# Binding an ASCH domain-containing protein with a minibinder

This site on an ASCH domain-containing protein from Actinomycetes poses a mixed chemical problem. Its strands expose leucine, isoleucine and tyrosine side chains, while its loops present glycines, prolines and charged groups. A binder has to cover the nonpolar surface without leaving polar groups stripped of water and unpaired.

Target sequence: MASLRPPAWGFGATPEQADDLLALVLSGTKTATSGALWDYEAEGEELPTPGGLDIVTDGRGVPHALLVTTHVDIVPFDEVSAEHAYLEGEGDRSLATWRDVHERFFTEHAVHHRGFSRDMPVVLQRFAVLYSETSAGLGSE

Starting minibinder, 65 residues: MKIKFEGLSPEQELGIRIFLKRAVKKLEDPEAQKKFAELLGNTPAIEIKIDLKEAKKYLKKVGIW

Predicted complex (target, then binder):
Amino acid sequence: MASLRPPAWGFGATPEQADDLLALVLSGTKTATSGALWDYEAEGEELPTPGGLDIVTDGRGVPHALLVTTHVDIVPFDEVSAEHAYLEGEGDRSLATWRDVHERFFTEHAVHHRGFSRDMPVVLQRFAVLYSETSAGLGSE
Amino acid sequence: MKIKFEGLSPEQELGIRIFLKRAVKKLEDPEAQKKFAELLGNTPAIEIKIDLKEAKKYLKKVGIW
């Protein structure tokens, strides 16, 4: 039985990425994220749904933000839009950068064993910040 | 694109519970509810309900609320 509290996790694959991506969320630049559907399946993890809550931590597991999911879509990797890439807020926010970063991420950190494919289903998730706290090292507000 | 921490320490779990308590207290404020009804009311087609009841139930169960 899963815990009744919202799941707590950090963005990215490393503590440094978690710090950096969280800073984008707290600044309002990042309002979306994505994951491989095949990873959700491989881990037996429930898909995000509108209204779902998540607690986002920094790379040390310290909580900073409570998010609510507003939209969920599942599309082939090659059909992810420039709009979604912009909302993810990474790098120059372009689709080309999004594709390069996420092909590498989905190849290197896959829990599933199917390899990377340009038609693999990607879970696209938009969110709003319901509550946040600034801590030392991420800036004051 | 998630880091899943392998077994949070008791200190990390307590910190998350305390964070959640602070968040729930803030979100129960009528002004916060009004702000988020306006913000989320622009979301297409799907009514989104912030389910504070389950969060409060959890906090009571773990002795924090």
């Amino acid at each position: 039985m899963a815990s009744l509290r919202p799941p707590a996790w950090g963005f990215g694959a490393t503590p440094e990425q978690a710090d950096d991506l969280l800073a984008l969320v707290l600044s309002g630049t990042k309002t979306a994220t994505s994951g491989a559907l095949w990873d959700y399946e491989a881990e037996g993890e429930e898909l995000p749904t509108p209204g779902g809550l998540d607690i986002v931590t920094d790379g040390r597991g310290v909580p900073h933000a409570l998010l609510v999911t507003t939209h969920v879509d599942i599309v082939p990797f090659d059909e992810v839009s420039a709009e979604h890439a912009y909302l993810e807020g990474e790098g120059d926010r372009s689709l080309a950068t999004w594709r390069d970063v996420h092909e590498r991420f989905f190849t290197e950190h896959a829990v599933h064993h199917r390899g990377f494919s340009r038609d693999m289903p990607v879970v696209l998730q938009r969110f709003a910040v319901l509550y946040s706290e600034t801590s030392a090292g991420l800036g004051s507000e | 694109m998630k880091i899943k921490f392998e077994g949070l320490s008791p200190e990390q779990e307590l910190g998350i519970r305390i964070f959640l308590k602070r968040a729930v207290k803030k979100l129960e404020d009528p002004e916060a509810q009004k702000k988020f009804a306006e913000l989320l009311g622009n979301t297409p087609a799907i009514e989104i309900k912030i389910d504070l009841k389950e969060a409060k139930k959890y906090l009571k169960k773990v002795g924090i609320w």

All structures and binding effects described here are inferred by computation rather than observed in experiments. Every edit is made in the binder, and each variant is built on and compared with the baseline, the best design up to that point.

## p.Leu40Ala/p.Tyr58Arg

Binder Leu40, in helix 2, grazes target Val68, Thr70 and Ala128, while binder Tyr58, in helix 3, rests against target Leu4 and Arg5. Carrying p.Leu40Ala/p.Tyr58Arg, the binder forms a predicted interaction far weaker than that of the baseline.

Ala40 makes no lasting contact and Arg58 only brushes target Leu4, although binder Val62 now meets that leucine. Lost packing probably explains the decline, but the edits cannot be separated. Neither is kept.

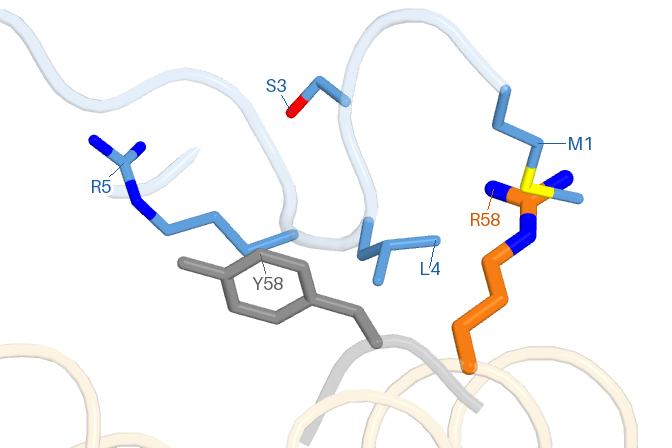
The p.Tyr58Arg edit beside target Ser3, Leu4 and Arg5, with the old side chain gray, the new one orange and target residues blue. Dashes in these pictures mark polar contacts in a single prediction; the discussion ignores those that don't recur across predictions.

## p.Phe19Tyr

This edit adds a hydroxyl to Phe19 in helix 1, which nestles among target Ile55, Pro63, His64, Ala65, Leu66, Tyr131 and Glu133. The predicted result is a large setback, and the baseline stands.

The variant cannot be placed reliably on the target, so its contacts are unknown. In these surroundings, the hydroxyl may be difficult to accommodate.

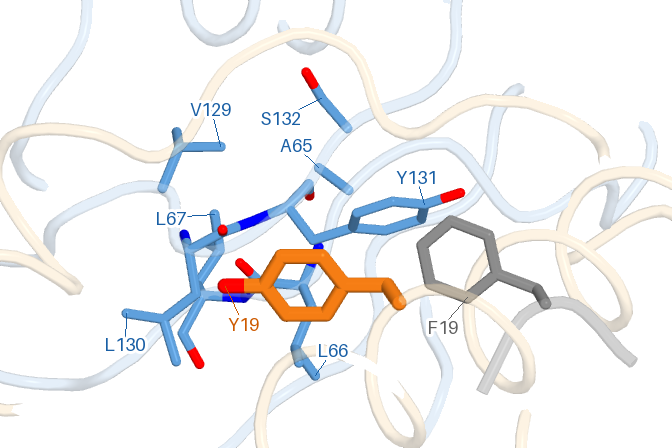
The p.Phe19Tyr variant laid onto the baseline pose, near target Ala65, Leu66 and Tyr131.

## p.Met1Gln/p.Leu27Tyr

Met1, in the binder's N-terminal loop, pairs its backbone with target Gly12 and touches His102 and Phe105. Binder Leu27, in helix 1, contacts target Leu130. Predicted affinity is flat for p.Met1Gln/p.Leu27Tyr, which is not carried forward.

Gln1 adds hydrogen bonds to target Ser34 and His102, and Tyr27 bonds to the backbone of target Leu130. These bonds may only repay the cost of removing water from the polar groups.

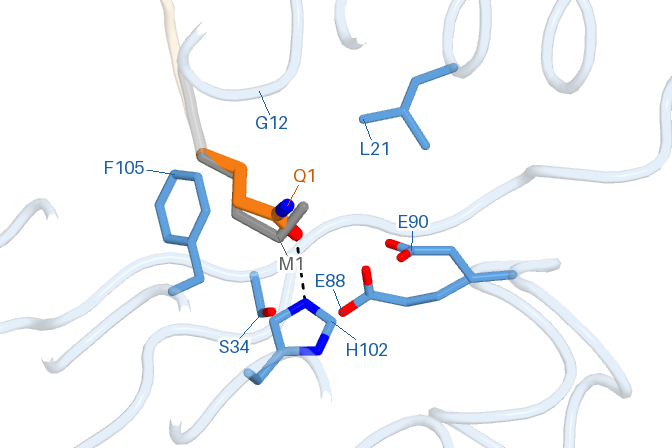
The p.Met1Gln edit with target Gly12, Ser34, His102 and Phe105.

## p.Lys2Asp

This edit reverses the charge of loop residue Lys2, which lies against target Trp9 and forms a salt bridge with Glu45. Carrying it, the binder is predicted to bind like the baseline, and lysine stays.

Asp2 still touches target Trp9 but puts a like charge near Glu45. The original salt bridge therefore seems to contribute little.

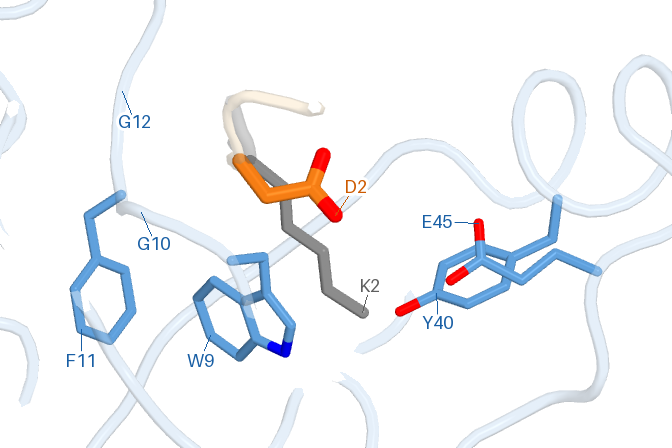
The p.Lys2Asp edit with target Trp9 and Glu45.

## p.Phe19Ile/p.Leu40Phe

The edits replace the broadly contacting Phe19 ring and enlarge Leu40, which only skims the target around Thr70. Relative to the baseline, they make the predicted interaction weaker and are dropped.

Phe40 reaches target Pro50, Gly51 and Thr70, but Ile19 loses target Ala65, Leu66 and Glu133. Binder Leu20 and Ala23 also lose their contacts. Poorer seating of helix 1 plausibly outweighs the new packing, although neither edit is tested alone.

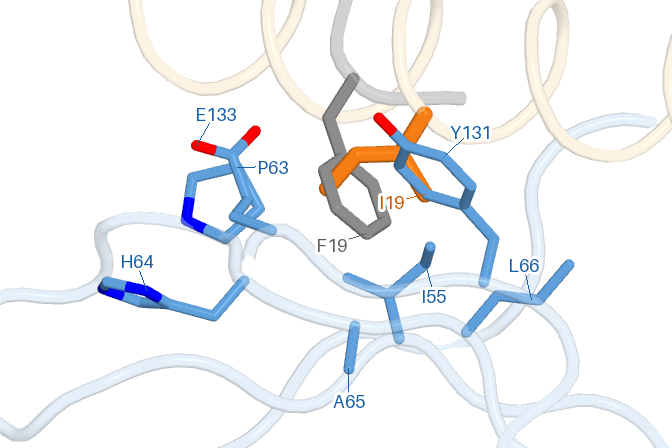
The p.Phe19Ile edit with target Ile55, Pro63, Leu66 and Tyr131.

## p.Gly15Ser/p.Asp51Asn

Binder Gly15, in helix 1, makes glancing contact with target Pro63, as does binder Asp51, in helix 3, with target Leu53. Carrying p.Gly15Ser/p.Asp51Asn, the binder forms a predicted interaction far stronger than before, and this variant becomes the baseline.

Asn51 hydrogen-bonds to the backbone of target Gly51 and, along with binder Leu52, presses against target Leu53. Ser15 remains peripheral. A neutral amide likely suits this backbone and nonpolar patch better than a carboxylate, while serine may steady the helix. Their separate contributions are unresolved.

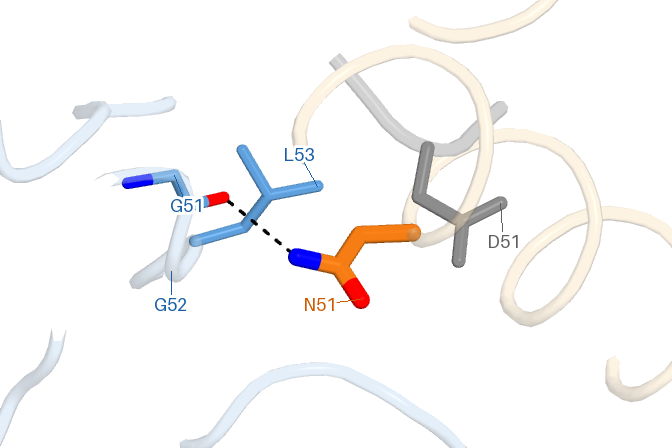
The p.Asp51Asn edit with target Gly51, Gly52 and Leu53.

## p.Ile16Trp/p.Ala23Met

Both edits add bulk to helix 1, where Ile16 contacts target Arg5, Ala8 and Pro63, and Ala23 contacts target Tyr131. The prediction is a large setback, and both are discarded.

Trp16 reaches target Ile55, Thr57 and the Gly61 backbone, and Met23 reaches target Leu66. However, the binder shifts, breaking the salt bridge from its Glu13 to target Arg5 and separating its Phe19 from target Leu66. Crowding at either position could be responsible.

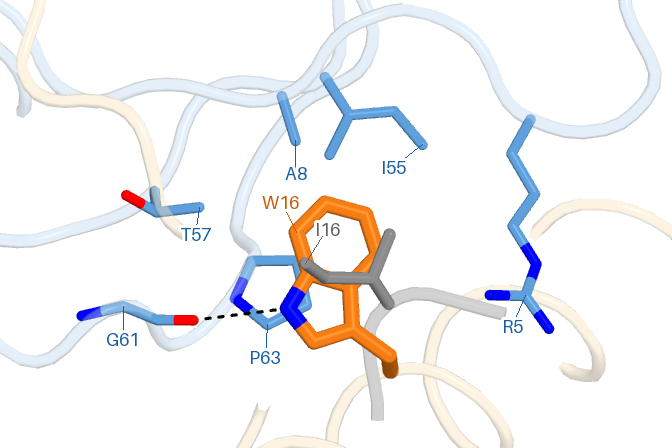
The p.Ile16Trp edit with target Arg5, Ala8, Ile55 and Pro63.

## p.Ser15Ala/p.Ile46Glu

Binder Ser15 brushes target Pro63, and binder Ile46, in helix 3, has no persistent partner. With p.Ser15Ala/p.Ile46Glu, computed affinity stays about level, so the baseline is retained.

Ala15 is just as marginal, and Glu46 does not engage the target. The serine hydroxyl thus appears dispensable.

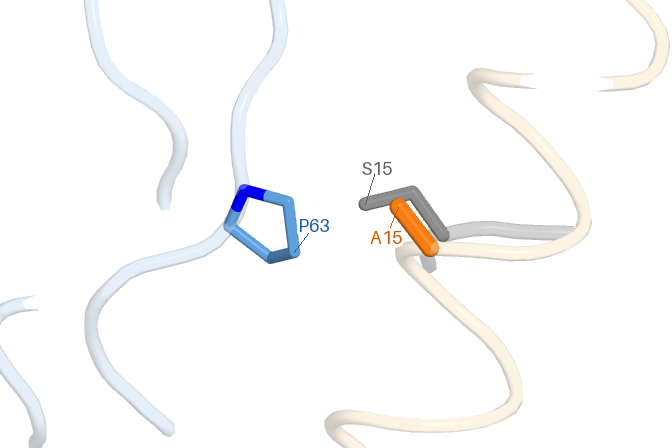
The p.Ser15Ala edit beside target Pro63.

## p.Ala23Tyr

This edit puts a ring in place of the Ala23 methyl group that meets target Tyr131. Carrying it, the binder is predicted to bind far worse than the baseline, and alanine stays.

Tyr23 touches target Leu66, Leu130 and Tyr131, while binder Leu52 leaves target Leu53. Despite its wider contacts, the rigid ring may disturb the fit elsewhere.

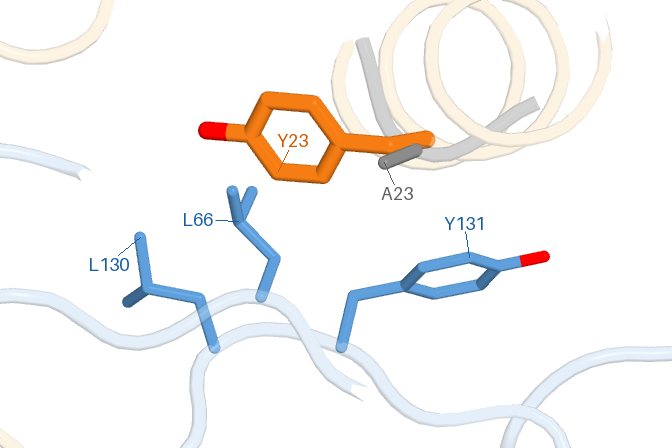
The p.Ala23Tyr edit with target Leu66, Leu130 and Tyr131.

## p.Lys4Arg/p.Phe19Leu

Binder loop residue Lys4 forms salt bridges with target Glu43 and Glu45, and binder Phe19 covers the patch around target Leu66. Relative to the baseline, p.Lys4Arg/p.Phe19Leu makes the modelled interaction neither stronger nor weaker, and is not adopted.

Arg4 retains only target Glu45, and Leu19 gives up target Ile55, Ala65 and Leu66. New packing by binder Ser15, Arg22 and Ala23 may compensate.

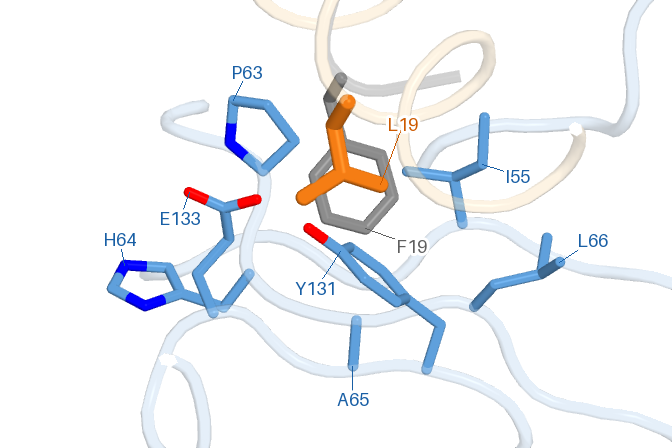
The p.Phe19Leu edit with target Ile55, Pro63, Leu66 and Tyr131.

## p.Phe5Asn/p.Ser15Trp

Binder loop residue Phe5 lies against target Trp9 and Gly61, while binder Ser15 skims target Pro63. Carrying p.Phe5Asn/p.Ser15Trp, the binder forms a predicted interaction that roughly matches that of the baseline, which is kept.

Asn5 holds only target Trp9, whereas Trp15 spreads over target Gly61, Val62, Pro63 and Leu138. A loss and a gain may cancel, or both positions may be permissive.

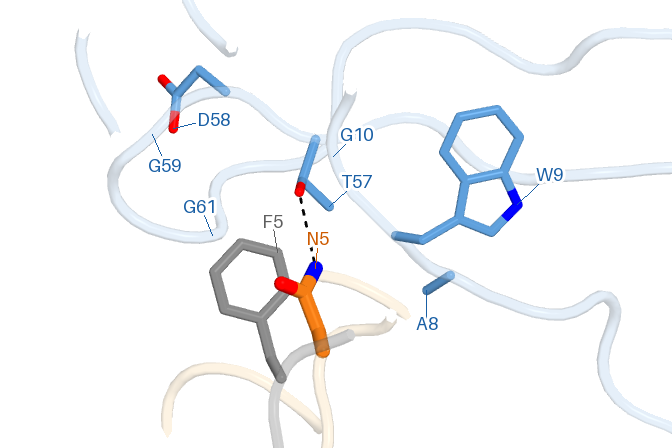
The p.Phe5Asn edit with target Trp9, Thr57 and Gly61.

## p.Leu27Phe

This edit makes position 27 aromatic where leucine rests on target Leu130. The computed result is a setback, so leucine remains.

Phe27 keeps that partner, and binder Arg22 and Ala23 gain packing, so the contacts do not explain the decline. A ring may fit less well here, a cost that the earlier tyrosine's hydrogen bond or its accompanying edit could have offset.

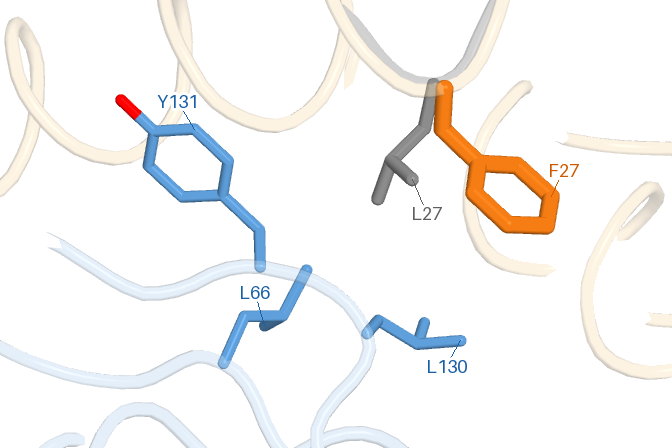
The p.Leu27Phe edit with target Leu66, Leu130 and Tyr131.

## p.Pro44Met

Methionine replaces Pro44 in helix 3, which scarcely reaches target Gly51. Predicted affinity rises, and the variant becomes the baseline.

Met44 lies against target Pro50, Gly51 and Thr70. Binder Leu27 also gains target Tyr131, although binder Leu52 loses target Leu53. The flexible nonpolar chain probably covers surface that proline leaves open, and removing proline may also help the helix.

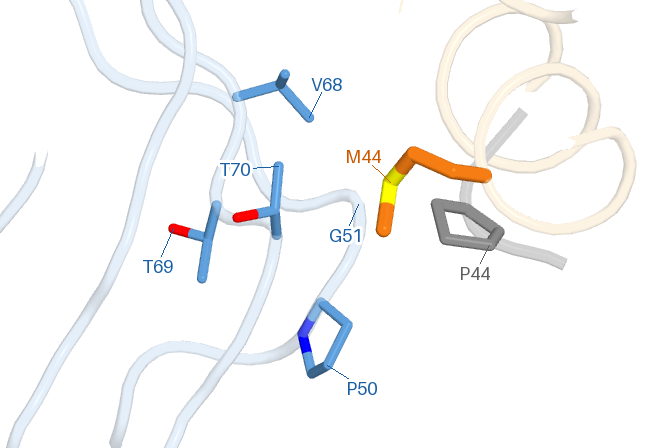
The p.Pro44Met edit with target Pro50, Gly51 and Thr70.

## p.Lys26Ile/p.Lys61Ser

Binder Lys26, in helix 1, touches target Tyr131 and Glu141, while binder Lys61, in helix 3, has no stable contact. Carrying p.Lys26Ile/p.Lys61Ser, the binder is expected to bind like the baseline, and both lysines stay.

Ile26 keeps target Tyr131 and Ser61 remains unengaged, suggesting that neither positive charge is essential.

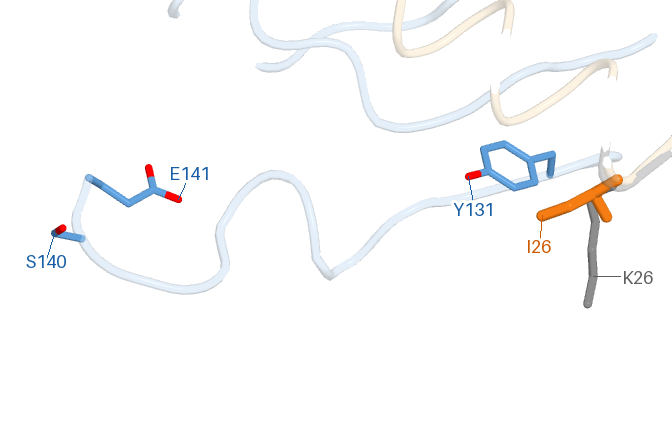
The p.Lys26Ile edit with target Tyr131, Ser140 and Glu141.

## p.Lys2His/p.Ala23Leu

Binder Lys2 engages target Trp9 and Glu45, and binder Ala23 meets target Tyr131. Relative to the baseline, p.Lys2His/p.Ala23Leu leaves the predicted interaction about as strong, and is not retained.

His2 trades the salt bridge for contact with target Phe11, and Leu23 adds target Leu66. Binder Lys4 loses its bridge to target Glu43. Position 23 can apparently accept some aliphatic bulk, at least in this pairing.

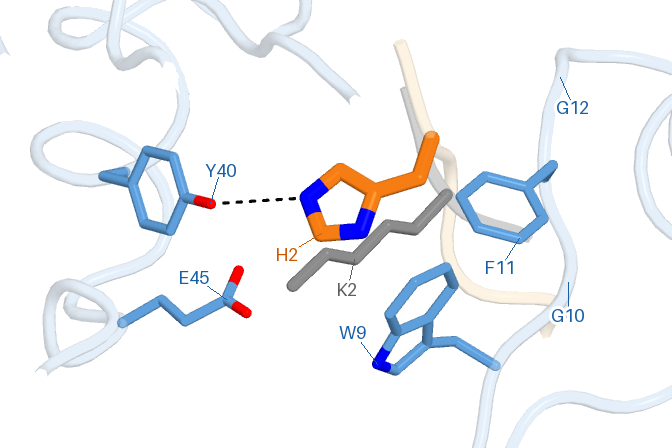
The p.Lys2His edit with target Trp9, Phe11 and Glu45.

## p.Phe5Tyr/p.Ala23Phe

The edits add a hydroxyl to Phe5, beside target Trp9 and Gly61, and a ring to Ala23, beside target Tyr131. Carrying both, the binder forms a predicted interaction weaker than that of the baseline, which stands.

Tyr5 hydrogen-bonds to target Thr57 and the Asp58 backbone, and Phe23 adds target Leu66. However, binder Leu27 loses target Leu130 and Tyr131. Crowding by the ring at 23 would agree with p.Ala23Tyr, though Tyr5 may contribute.

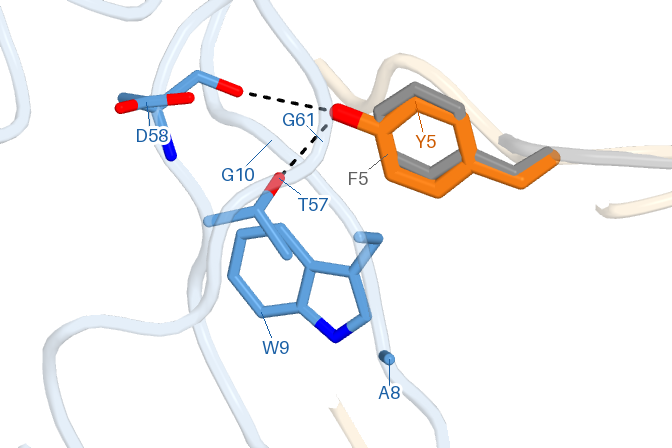
The p.Phe5Tyr edit with target Trp9, Thr57, Asp58 and Gly61.

## p.Phe19Tyr/p.Arg22Val

Tyrosine again replaces Phe19 on the patch around target Leu66, and valine replaces helix 1 residue Arg22, the salt-bridge partner of target Glu133. The prediction is a neutral change, and the baseline is kept.

Tyr19 loses target Ile55 and Leu66 but hydrogen-bonds to Glu133 and the His64 and Ala65 backbones. Val22 touches target Tyr131. Removing arginine may free target Glu133 to accept the hydroxyl, but the baseline has also changed since p.Phe19Tyr was tested alone.

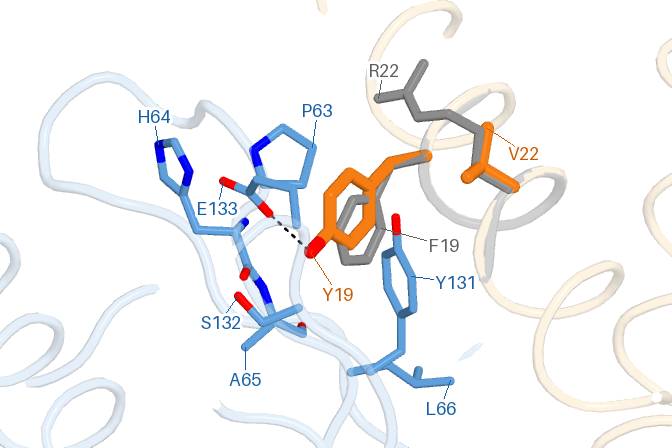
The p.Phe19Tyr/p.Arg22Val edits with target His64, Ala65, Tyr131 and Glu133.

## The resulting design and the target's preferences

The best design carries p.Gly15Ser/p.Pro44Met/p.Asp51Asn. It is predicted to bind far better than the starting minibinder, and its interface is modelled with confidence.

Final sequence: MKIKFEGLSPEQELSIRIFLKRAVKKLEDPEAQKKFAELLGNTMAIEIKINLKEAKKYLKKVGIW

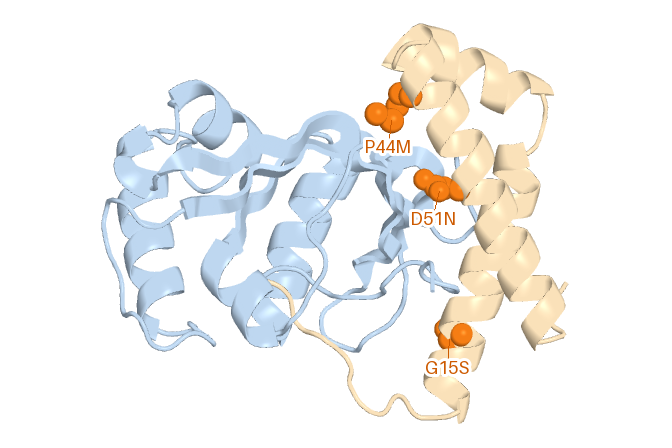
The final complex, with the target pale blue, the binder pale orange and side chains that differ from the start as orange spheres.

The predictions favor a binder whose N-terminal loop pairs with the backbone of target Gly10, Gly12 and Ser34, and whose helix 1 lays Ile16, Phe19, Leu20, Ala23 and Leu27 across the surface around target Ile55, Pro63 and Tyr131. In helix 3, they favor flexible, nonpolar methionine at 44. They also support a neutral amide at 51 and tyrosine at 58, although both were tested only in paired edits. Binder positions 2, 15 and 26 appear tolerant, with serine, alanine and tryptophan all accommodated at 15.

The predictions argue against aromatic rings at binder position 23, phenylalanine at 27, and enlarging 16 and 23 together. At 19, phenylalanine is the safest choice: leucine and tyrosine hold level in particular combinations, but tyrosine alone is strongly disfavored in the starting design. Overall, they favor improving loose contacts while preserving the fit of helix 1, since added contacts alone often bring no predicted gain.